Nanobody variants against a ClpS core domain protein

The target is an adaptor protein ClpS core domain-containing protein. The site is a largely helical surface with adjoining loops, where hydrophobic side chains lie among polar and acidic ones.

Target sequence: MTVKVANKVETSSTVFQPKKYNVVFHNDNKTTMEFVMQLLVYIYDYDASSAYNTMMEVHERGAKIVGSYTKEIAESKQSKSVQLAINNGYPDFKVTVEES

Starting nanobody (VHH) sequence: ELQLVESGGGLVQAGGSLTVSCAASGRAVSDYNMAWSRQAPGKERELVAGITLMGDTKYADTVKGRFTISRDNAKNTLYLQMNSLKPEDTAMYYCAAAFFVGNGNFDNADYWGQGTQVTVSG

In silico complex, binder last:
């Protein structure tokens, strides 16, 4: 029995790139601008100027992608961000991981 | 990694003024919440002044109106200007940096300097 294999190259069969996931901060009425900046500096390695600008975008636009990573790294950073927010009195601060 | 080196301590007469400095290296002082704490012999270390990432300042009640915390990002240096000094201000003064400050609590600072001695006589 002969399996007919189409040998016309279709490069779509596997383009092996790890999917990237966006970590997204969402605005809320209780989490302070200072705390958002502290997270960005500590977890996402922002400098203070970049953290301020990104924090302002979260505030003004309702949400902002703060980084793009492989799934495991994105989920780890999201989990750390949420846990720090809970521990600092912001249990409703929302961080999501979204396929890019 | 951040390194902090204090300087500018010394002997000063009561009522006098002194500025202590904290030179940082490794990372910018602007990236941290920064503080001055002090410890007198036989006493616990106490917060003197703090400045947050956004520039909000906090002072111990015992130094309000007399001391001013500031930072100079171009020189990567934190300052404490001390005016109207009293013998009770005699202590080792420490520079500290923290990623987080909840309710102005710098007790869990991530980096500490070695300190500079301030002695107020009279």
């Amino acid at each position: 029995m002969t399996v007919k294999v189409a040998n016309k190259v279709e490069t779509s069969s596997t383009v092996f790139q790890p999917k990237k996931y966006n970590v997204v901060f969402h605005n809320d009425n209780k989490t302070t601008m200072e705390f958002v900046m502290q997270l960005l500096v500590y977890i996402y390695d922002y400098d203070a100027s970049s953290a301020y600008n990104t924090m302002m975008e979260v505030h003004e636009r309702g949400a902002k992608i703060v980084g793009s990573y492989t799934k495991e790294i994105a989920e780890s950073k999201q989990s750390k961000s949420v846990q720090l927010a809970i521990n600092n009195g912001y249990p409703d601060f929302k961080v999501t991981v979204e396929e890019s | 990694e951040l390194q902090l080196v204090e300087s500018g301590g010394g002997l000063v007469q009561a009522g006098g003024s002194l500025t202590v400095s904290c030179a940082a290296s490794g990372r910018a002082v602007s990236d941290y919440n920064m503080a001055w704490s002090r410890q007198a012999p036989g006493k616990e270390r106490e917060l003197v002044a703090g400045i947050t990432l956004m520039g909000d300042t906090k002072y111990a009640d015992t130094v309000k109106g007399r001391f001013t915390i500031s930072r100079d990002n171009a020189k990567n240096t934190l300052y404490l200007q001390m005016n109207s000094l009293k013998p009770e201000d005699t202590a080792m003064y420490y520079c500290a940096a923290a990623f987080f400050v909840g309710n102005g609590n710098f007790d869990n600072a991530d980096y500490w300097g070695q300190g500079t001695q301030v002695t107020v006589s009279g």

All structures and binding outcomes here come from computational prediction, and none is measured experimentally. Residues are numbered sequentially along each chain, without an antibody numbering scheme.

In the starting model, the binder's CDR1 loop reaches the target's Tyr46 to Ala48 stretch and Gln38. CDR2 lies against target Met33, Glu34, Met37 and Gln38, and CDR3 covers a patch around target Phe35, Gln38 and Tyr42. Each step edits the parent sequence, meaning the best design so far, and is compared with it.

Step 1. With p.Phe100Ile in CDR3, predicted binding is much stronger. The phenylalanine rests against target Phe35, Gln38, Leu39, Tyr42 and Leu84, while the isoleucine keeps only Gln38 and Tyr42 in this model. A narrower footprint does not explain the gain, though a compact, branched side chain may sit more comfortably here than a ring. The edit enters the parent sequence.

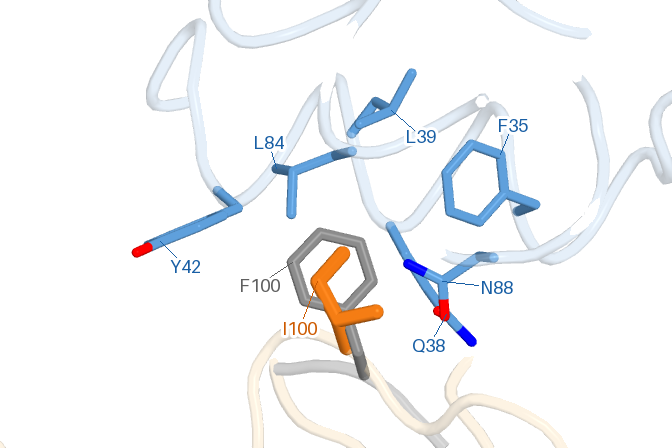
The p.Phe100Ile edit, with the old side chain in gray, the new one in orange, and target residues including Phe35, Gln38 and Tyr42 in blue. Each close-up shows one of several predicted models, with close polar atoms joined by dashes; the text follows the consensus of the predictions, so the two can differ.

Step 2. The CDR3 pair p.Ile100Leu and p.Val101Leu is strongly disfavored by the calculation. In the parent sequence, Ile100 touches target Gln38 and Tyr42, and the Val101 backbone hydrogen-bonds to that same glutamine. The variant cannot be placed reliably on the target. Both edits move a branch point away from the backbone, which could reshape the loop, but their effects are not separated here.

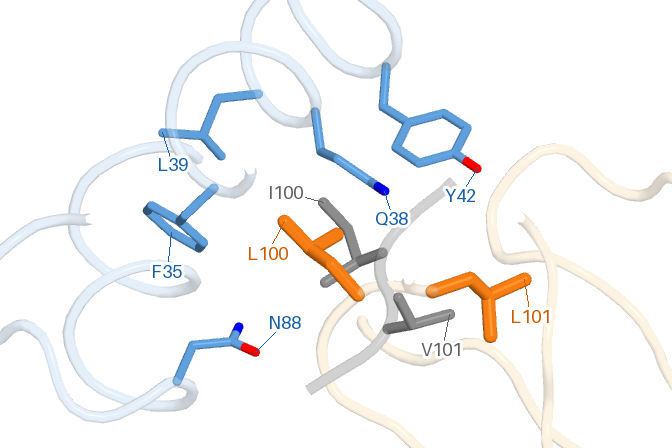
Edits p.Ile100Leu and p.Val101Leu beside target Phe35, Gln38, Leu39 and Tyr42.

Step 3. Predicted binding is much weaker after p.Ile100Ser. A small polar group replaces the hydrocarbon that meets target Gln38 and Tyr42, and no dependable binding geometry emerges. Serine probably offers too little nonpolar surface for this patch, and Ile100 stays.

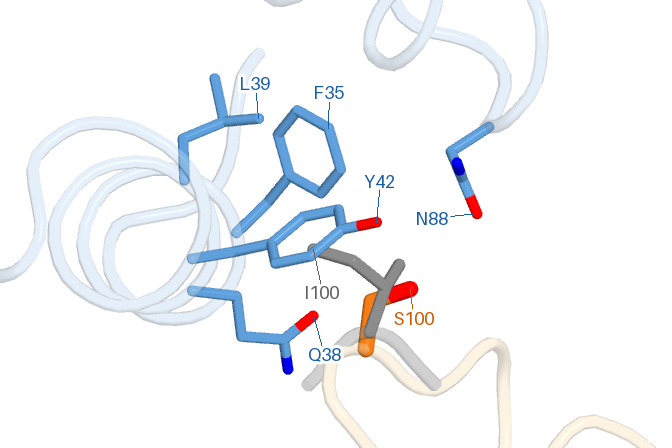
The p.Ile100Ser variant laid onto the parent's pose, near target Phe35, Gln38 and Tyr42.

Step 4. In CDR2, p.Met54Asn sharply weakens predicted binding. The methionine lies along target Met33, Glu34 and Met37, with a hydrogen bond from its backbone to Glu34. With asparagine, the binder's placement is uncertain. A short polar amide is plausibly a poor partner for the target's methionines, and the edit is dropped.

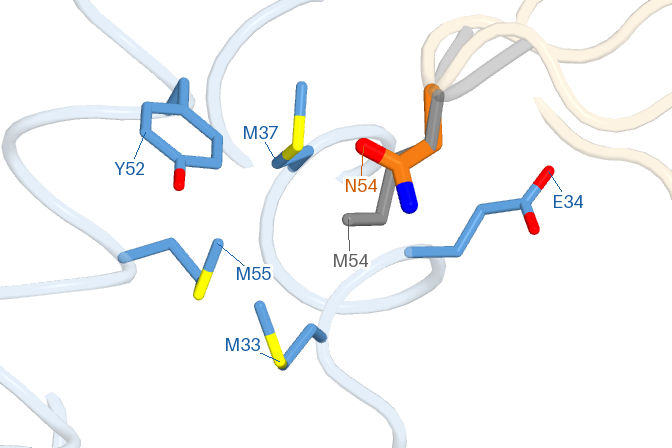
The p.Met54Asn edit among target Met33, Glu34, Met37 and Tyr52.

Step 5. The CDR2 edit p.Thr52Val leaves predicted binding about the same. Valine has a similar shape but no hydroxyl, so it stays against target Glu34 while giving up the hydrogen bond. Elsewhere, binder Met54 reaches target Tyr52, and binder Asp56 no longer sits near the like charge of Glu34. These changes may cancel, or the hydrogen bond may be worth little. The parent sequence keeps Thr52.

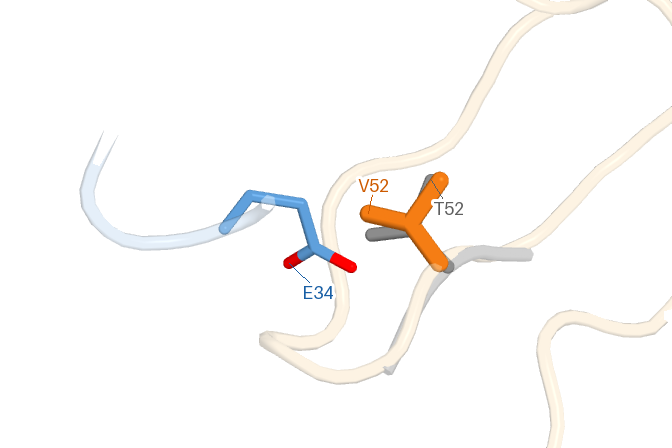
The p.Thr52Val edit next to target Glu34.

Step 6. Combining p.Ser30Leu in CDR1 with p.Ile100Val in CDR3 makes predicted binding much weaker. Beforehand, Ser30 only grazes target Ala48, and Ile100 meets target Gln38 and Tyr42. The variant has no trustworthy modelled complex. Added bulk at position 30 or lost reach at position 100 could be responsible, and neither edit is kept.

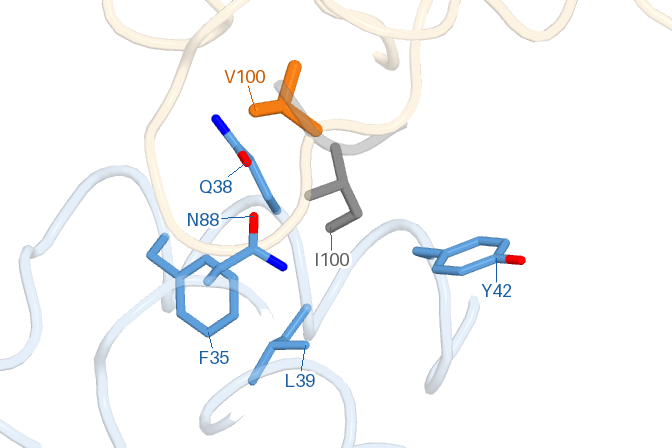
The p.Ile100Val edit, with the variant superimposed on the parent's pose, beside target Phe35, Gln38 and Tyr42.

Step 7. The calculation strongly disfavors p.Leu53His in CDR2. The leucine sits against target Met37 and Gln38 while its backbone hydrogen-bonds to target Glu34. The histidine variant finds no convincing orientation, perhaps because a flat, polar ring fits badly in a space that suits an aliphatic chain. Leu53 remains.

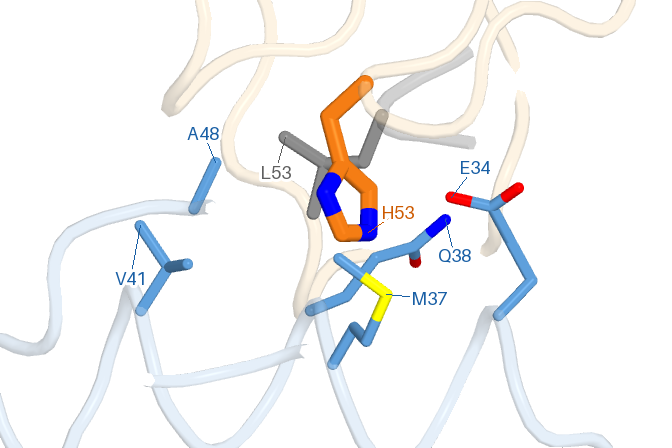
The p.Leu53His variant overlaid on the parent's pose, with target Glu34, Met37, Gln38 and Val41.

Step 8. The CDR1 edit p.Asn33Pro gives stronger predicted binding. The asparagine's hydrogen bond to target Gln38 gives way to packing against the same residue. Binder Leu53 gains a contact with target Glu34, while binder Thr52 loses its hydrogen bond to that glutamate and binder Asp56 is no longer close to it. Binder Phe99 also loses touch with target Val41. Nonpolar packing at position 33 may help, as may reduced charge repulsion. Pro33 joins the parent sequence.

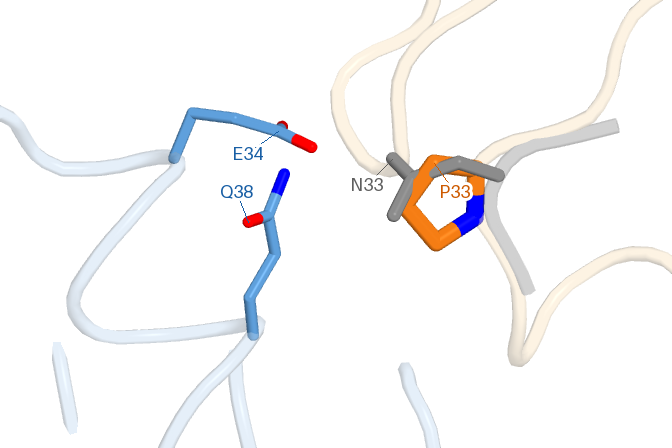
The p.Asn33Pro edit facing target Glu34 and Gln38.

Step 9. Together, p.Pro33Gly in CDR1 and p.Phe99Met in CDR3 are heavily disfavored by the calculation. Glycine makes no lasting target contact in place of the proline's hold on Gln38, whereas methionine still meets target Tyr42, as the phenylalanine does. Binder Asp31 shifts its packing from target Asp47 to Val41, and binder Leu53 loses its packing against target Glu34. A looser CDR1 or the loss of an aromatic pairing could each be costly. Both edits are set aside.

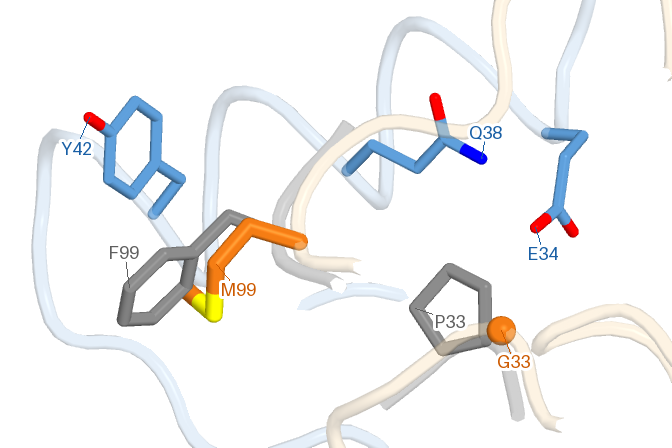
Edits p.Pro33Gly and p.Phe99Met with target Glu34, Gln38 and Tyr42.

Step 10. Predicted binding is essentially unchanged by p.Asp31Thr with p.Pro33Val, both in CDR1. The aspartate touches target Asp47 and hydrogen-bonds to the Ala48 backbone, while the threonine leans on target Val41 instead. Valine preserves the proline's contact with target Gln38. Binder Thr52 regains its hydrogen bond to target Glu34, and binder Arg27 loses its bond to the target Tyr46 backbone. The exchange looks roughly even, and the parent sequence stands.

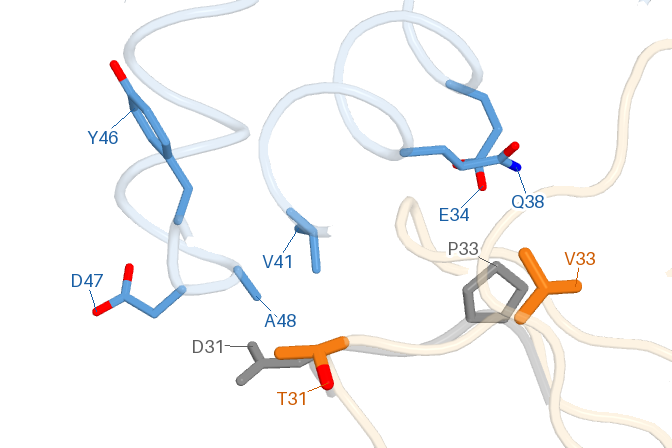
Edits p.Asp31Thr and p.Pro33Val near target Gln38, Val41, Asp47 and Ala48.

Step 11. With p.Arg27Tyr in CDR1 and p.Leu53Lys in CDR2, predicted binding is far weaker. In the parent sequence, Arg27 forms a salt bridge with target Asp45 and a hydrogen bond to the Tyr46 backbone, and Leu53 nestles against target Glu34, Met37 and Gln38. The variant's position is too uncertain to read contacts from. Tyrosine cannot form the salt bridge, and lysine may put a charge where it is poorly solvated, but this pair does not show which matters. Neither is carried forward.

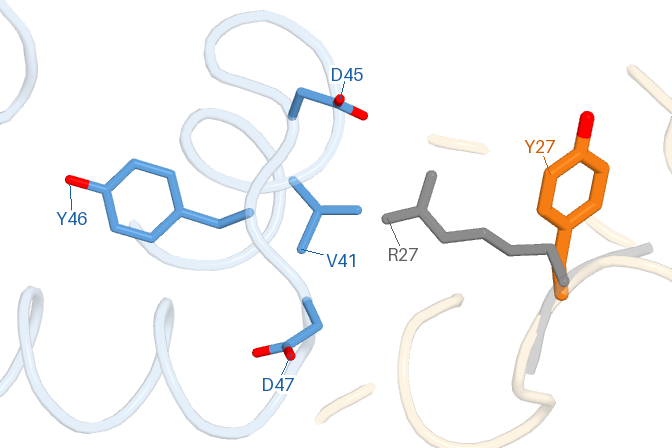
The p.Arg27Tyr edit, with the variant laid onto the parent's pose, near target Asp45, Tyr46 and Asp47.

Step 12. The CDR2 edit p.Met54Trp is strongly disfavored by the calculation. Methionine fits against target Met33, Glu34 and Met37, whereas tryptophan yields no reliable complex. Since asparagine also fares badly, the position seems to need both nonpolar character and moderate size. The parent sequence is unchanged.

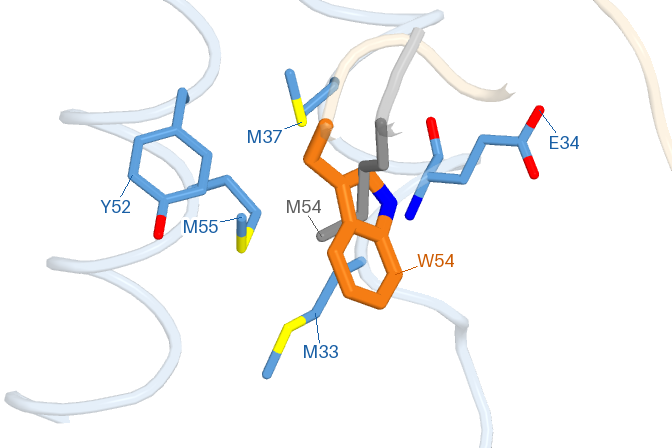
The p.Met54Trp edit beside target Met33, Met37, Tyr52 and Met55.

Step 13. On its own, p.Ile100Leu in CDR3 makes predicted binding much weaker. In the current parent sequence, isoleucine contacts target Phe35, Gln38, Leu39 and Tyr42. Leucine keeps Gln38 and Tyr42 but exchanges Phe35 and Leu39 for target Leu84. Because these side chains are isomers, shape is the likely cause, and this edit could have been enough to produce the loss in step 2. Ile100 is retained.

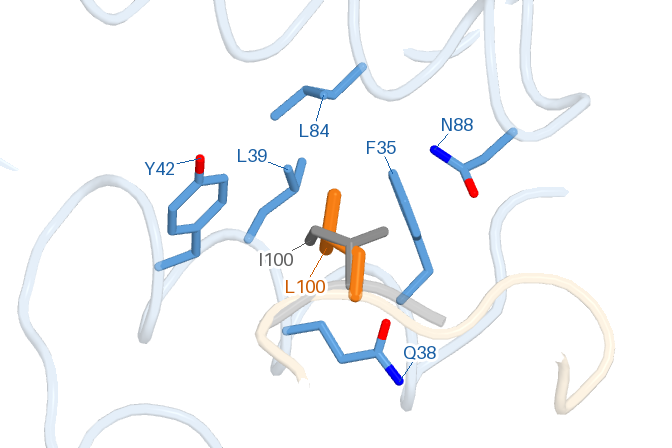
The p.Ile100Leu edit among target Phe35, Gln38, Leu39, Tyr42 and Leu84.

Step 14. The pair p.Met54Leu in CDR2 and p.Gly102Val in CDR3 is favored by the calculation. Leucine preserves the methionine's contacts and backbone hydrogen bond and also reaches target Tyr52. Where glycine just brushes target Asn88, valine rests against both Asn88 and Phe35. Each edit plausibly buries more nonpolar surface, so neither can be credited alone. Both pass into the parent sequence.

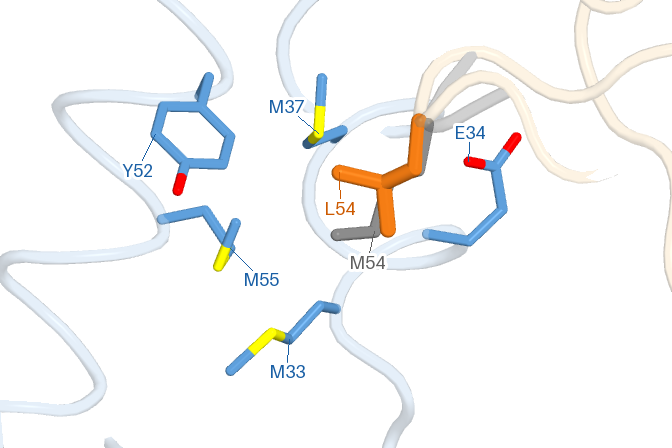
The p.Met54Leu edit with target Met33, Glu34, Met37 and Tyr52.

Step 15. After p.Arg27Lys in CDR1, predicted binding holds about level. The arginine's salt bridge to target Asp45 and hydrogen bond to the Tyr46 backbone disappear, and lysine finds no stable partner. Those polar contacts apparently contribute little, perhaps because water competes for them. Arg27 stays in place.

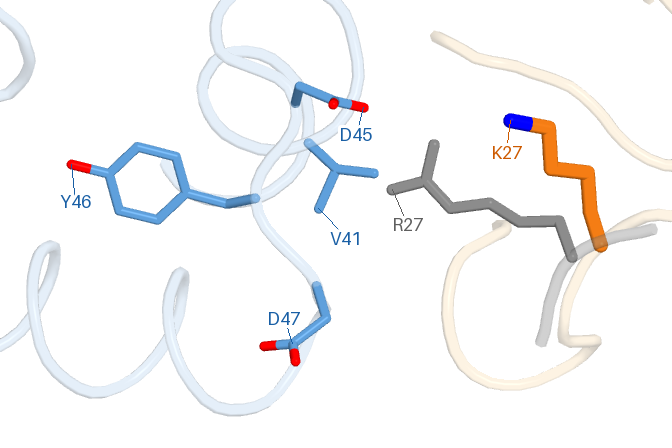
The p.Arg27Lys edit near target Asp45, Tyr46 and Asp47.

Step 16. Predicted binding is far weaker when p.Thr52Leu in CDR2 accompanies p.Ile100Phe in CDR3. Leucine touches target Glu34 as threonine does, and phenylalanine adds target Leu84 to the isoleucine's Phe35, Gln38 and Tyr42. Binder Leu53 trades packing against target Glu34 for Val41. The contacts offer no clear explanation. Step 1 points toward the phenylalanine, although Leu52 may contribute, and both edits are discarded.

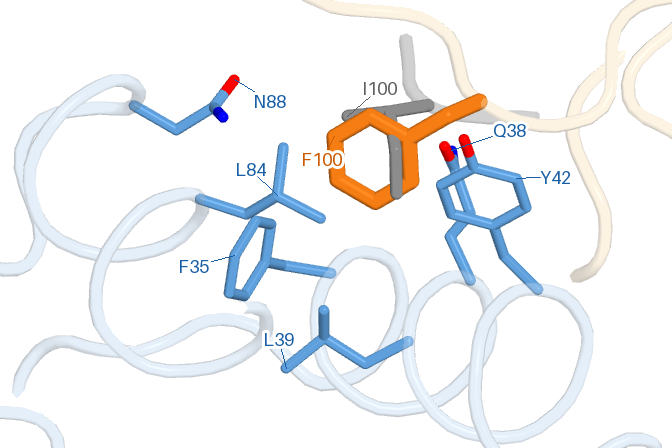
The p.Ile100Phe edit against target Phe35, Gln38, Tyr42 and Leu84.

Step 17. Made alone, p.Leu53Lys in CDR2 is strongly disfavored by the calculation. Leucine's fit against target Glu34, Met37 and Gln38 gives way to an unresolved binding mode. Despite the nearby glutamate, this spot appears to prefer an uncharged aliphatic group, in line with the histidine result. This edit could also account for step 11, and it is not kept.

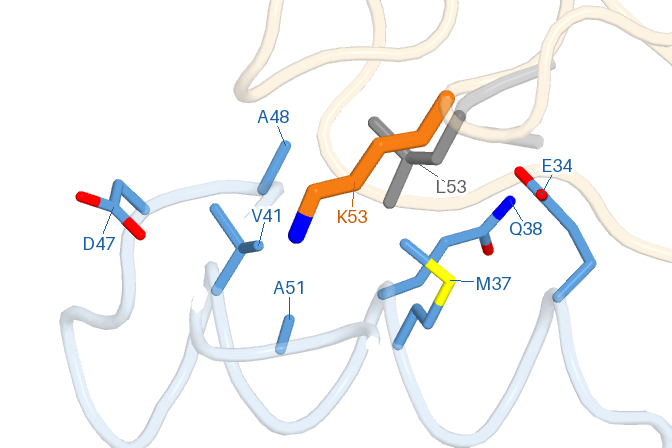
The p.Leu53Lys variant superimposed on the parent's pose, beside target Glu34, Met37 and Gln38.

Step 18. The CDR3 edit p.Val102Ile makes no appreciable difference to predicted binding. Both side chains lie against target Phe35 and Asn88, so the extra carbon seems to be accommodated without benefit. The parent sequence keeps Val102.

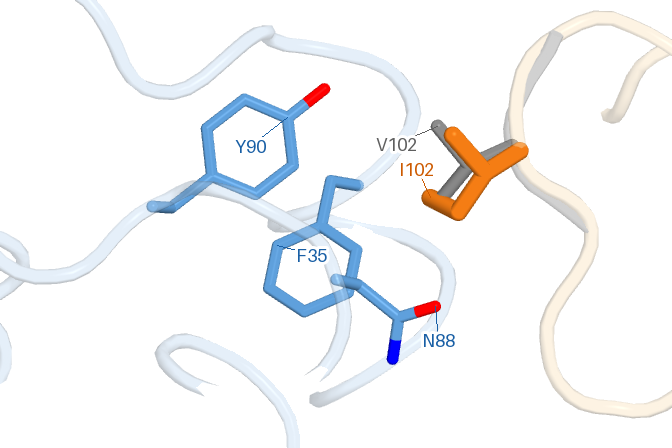
The p.Val102Ile edit with target Phe35, Asn88 and Tyr90.

The best design overall carries p.Asn33Pro, p.Met54Leu, p.Phe100Ile and p.Gly102Val. Its predicted binding is much stronger than that of the starting nanobody, and its interface is modelled with confidence.

Final sequence: ELQLVESGGGLVQAGGSLTVSCAASGRAVSDYPMAWSRQAPGKERELVAGITLLGDTKYADTVKGRFTISRDNAKNTLYLQMNSLKPEDTAMYYCAAAFIVVNGNFDNADYWGQGTQVTVSG

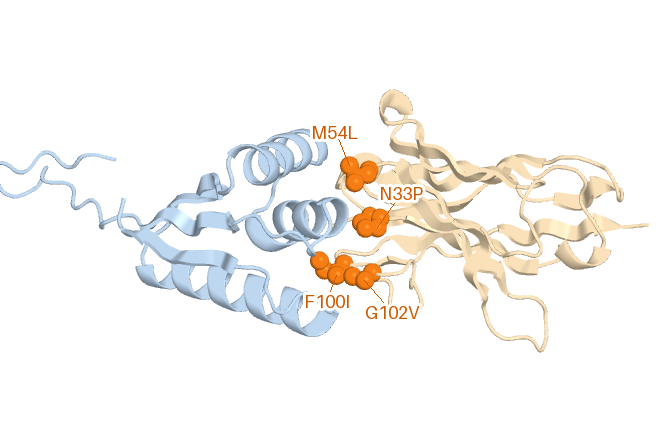
The whole final complex, with the target in pale blue, the binder in pale orange, and side chains that differ from the start as orange spheres.

Against this target, the predictions favor closely fitting, medium-sized nonpolar side chains around the helix that carries target Glu34 and Gln38, both of which hydrogen-bond to the binder's backbone. The clearest preferences are isoleucine at binder position 100, facing target Phe35, Gln38 and Tyr42, and leucine at position 53, facing target Glu34, Met37 and Gln38. Leucine at 54 and valine at 102 are favored as a pair, and isoleucine serves about equally at 102. Position 33 suits a small nonpolar residue against target Gln38: proline is favored over asparagine, and valine is comparable when accompanied by Thr31. Binder Phe99 remains against target Tyr42, though its role is not tested alone.

Polar side-chain contacts from binder positions 27, 31 and 52 appear more negotiable. The predictions argue against serine, leucine or phenylalanine at 100, histidine or lysine at 53, asparagine or tryptophan at 54, and Gly33 combined with Met99. At the central positions, they favor a particular size and branching as well as hydrophobicity.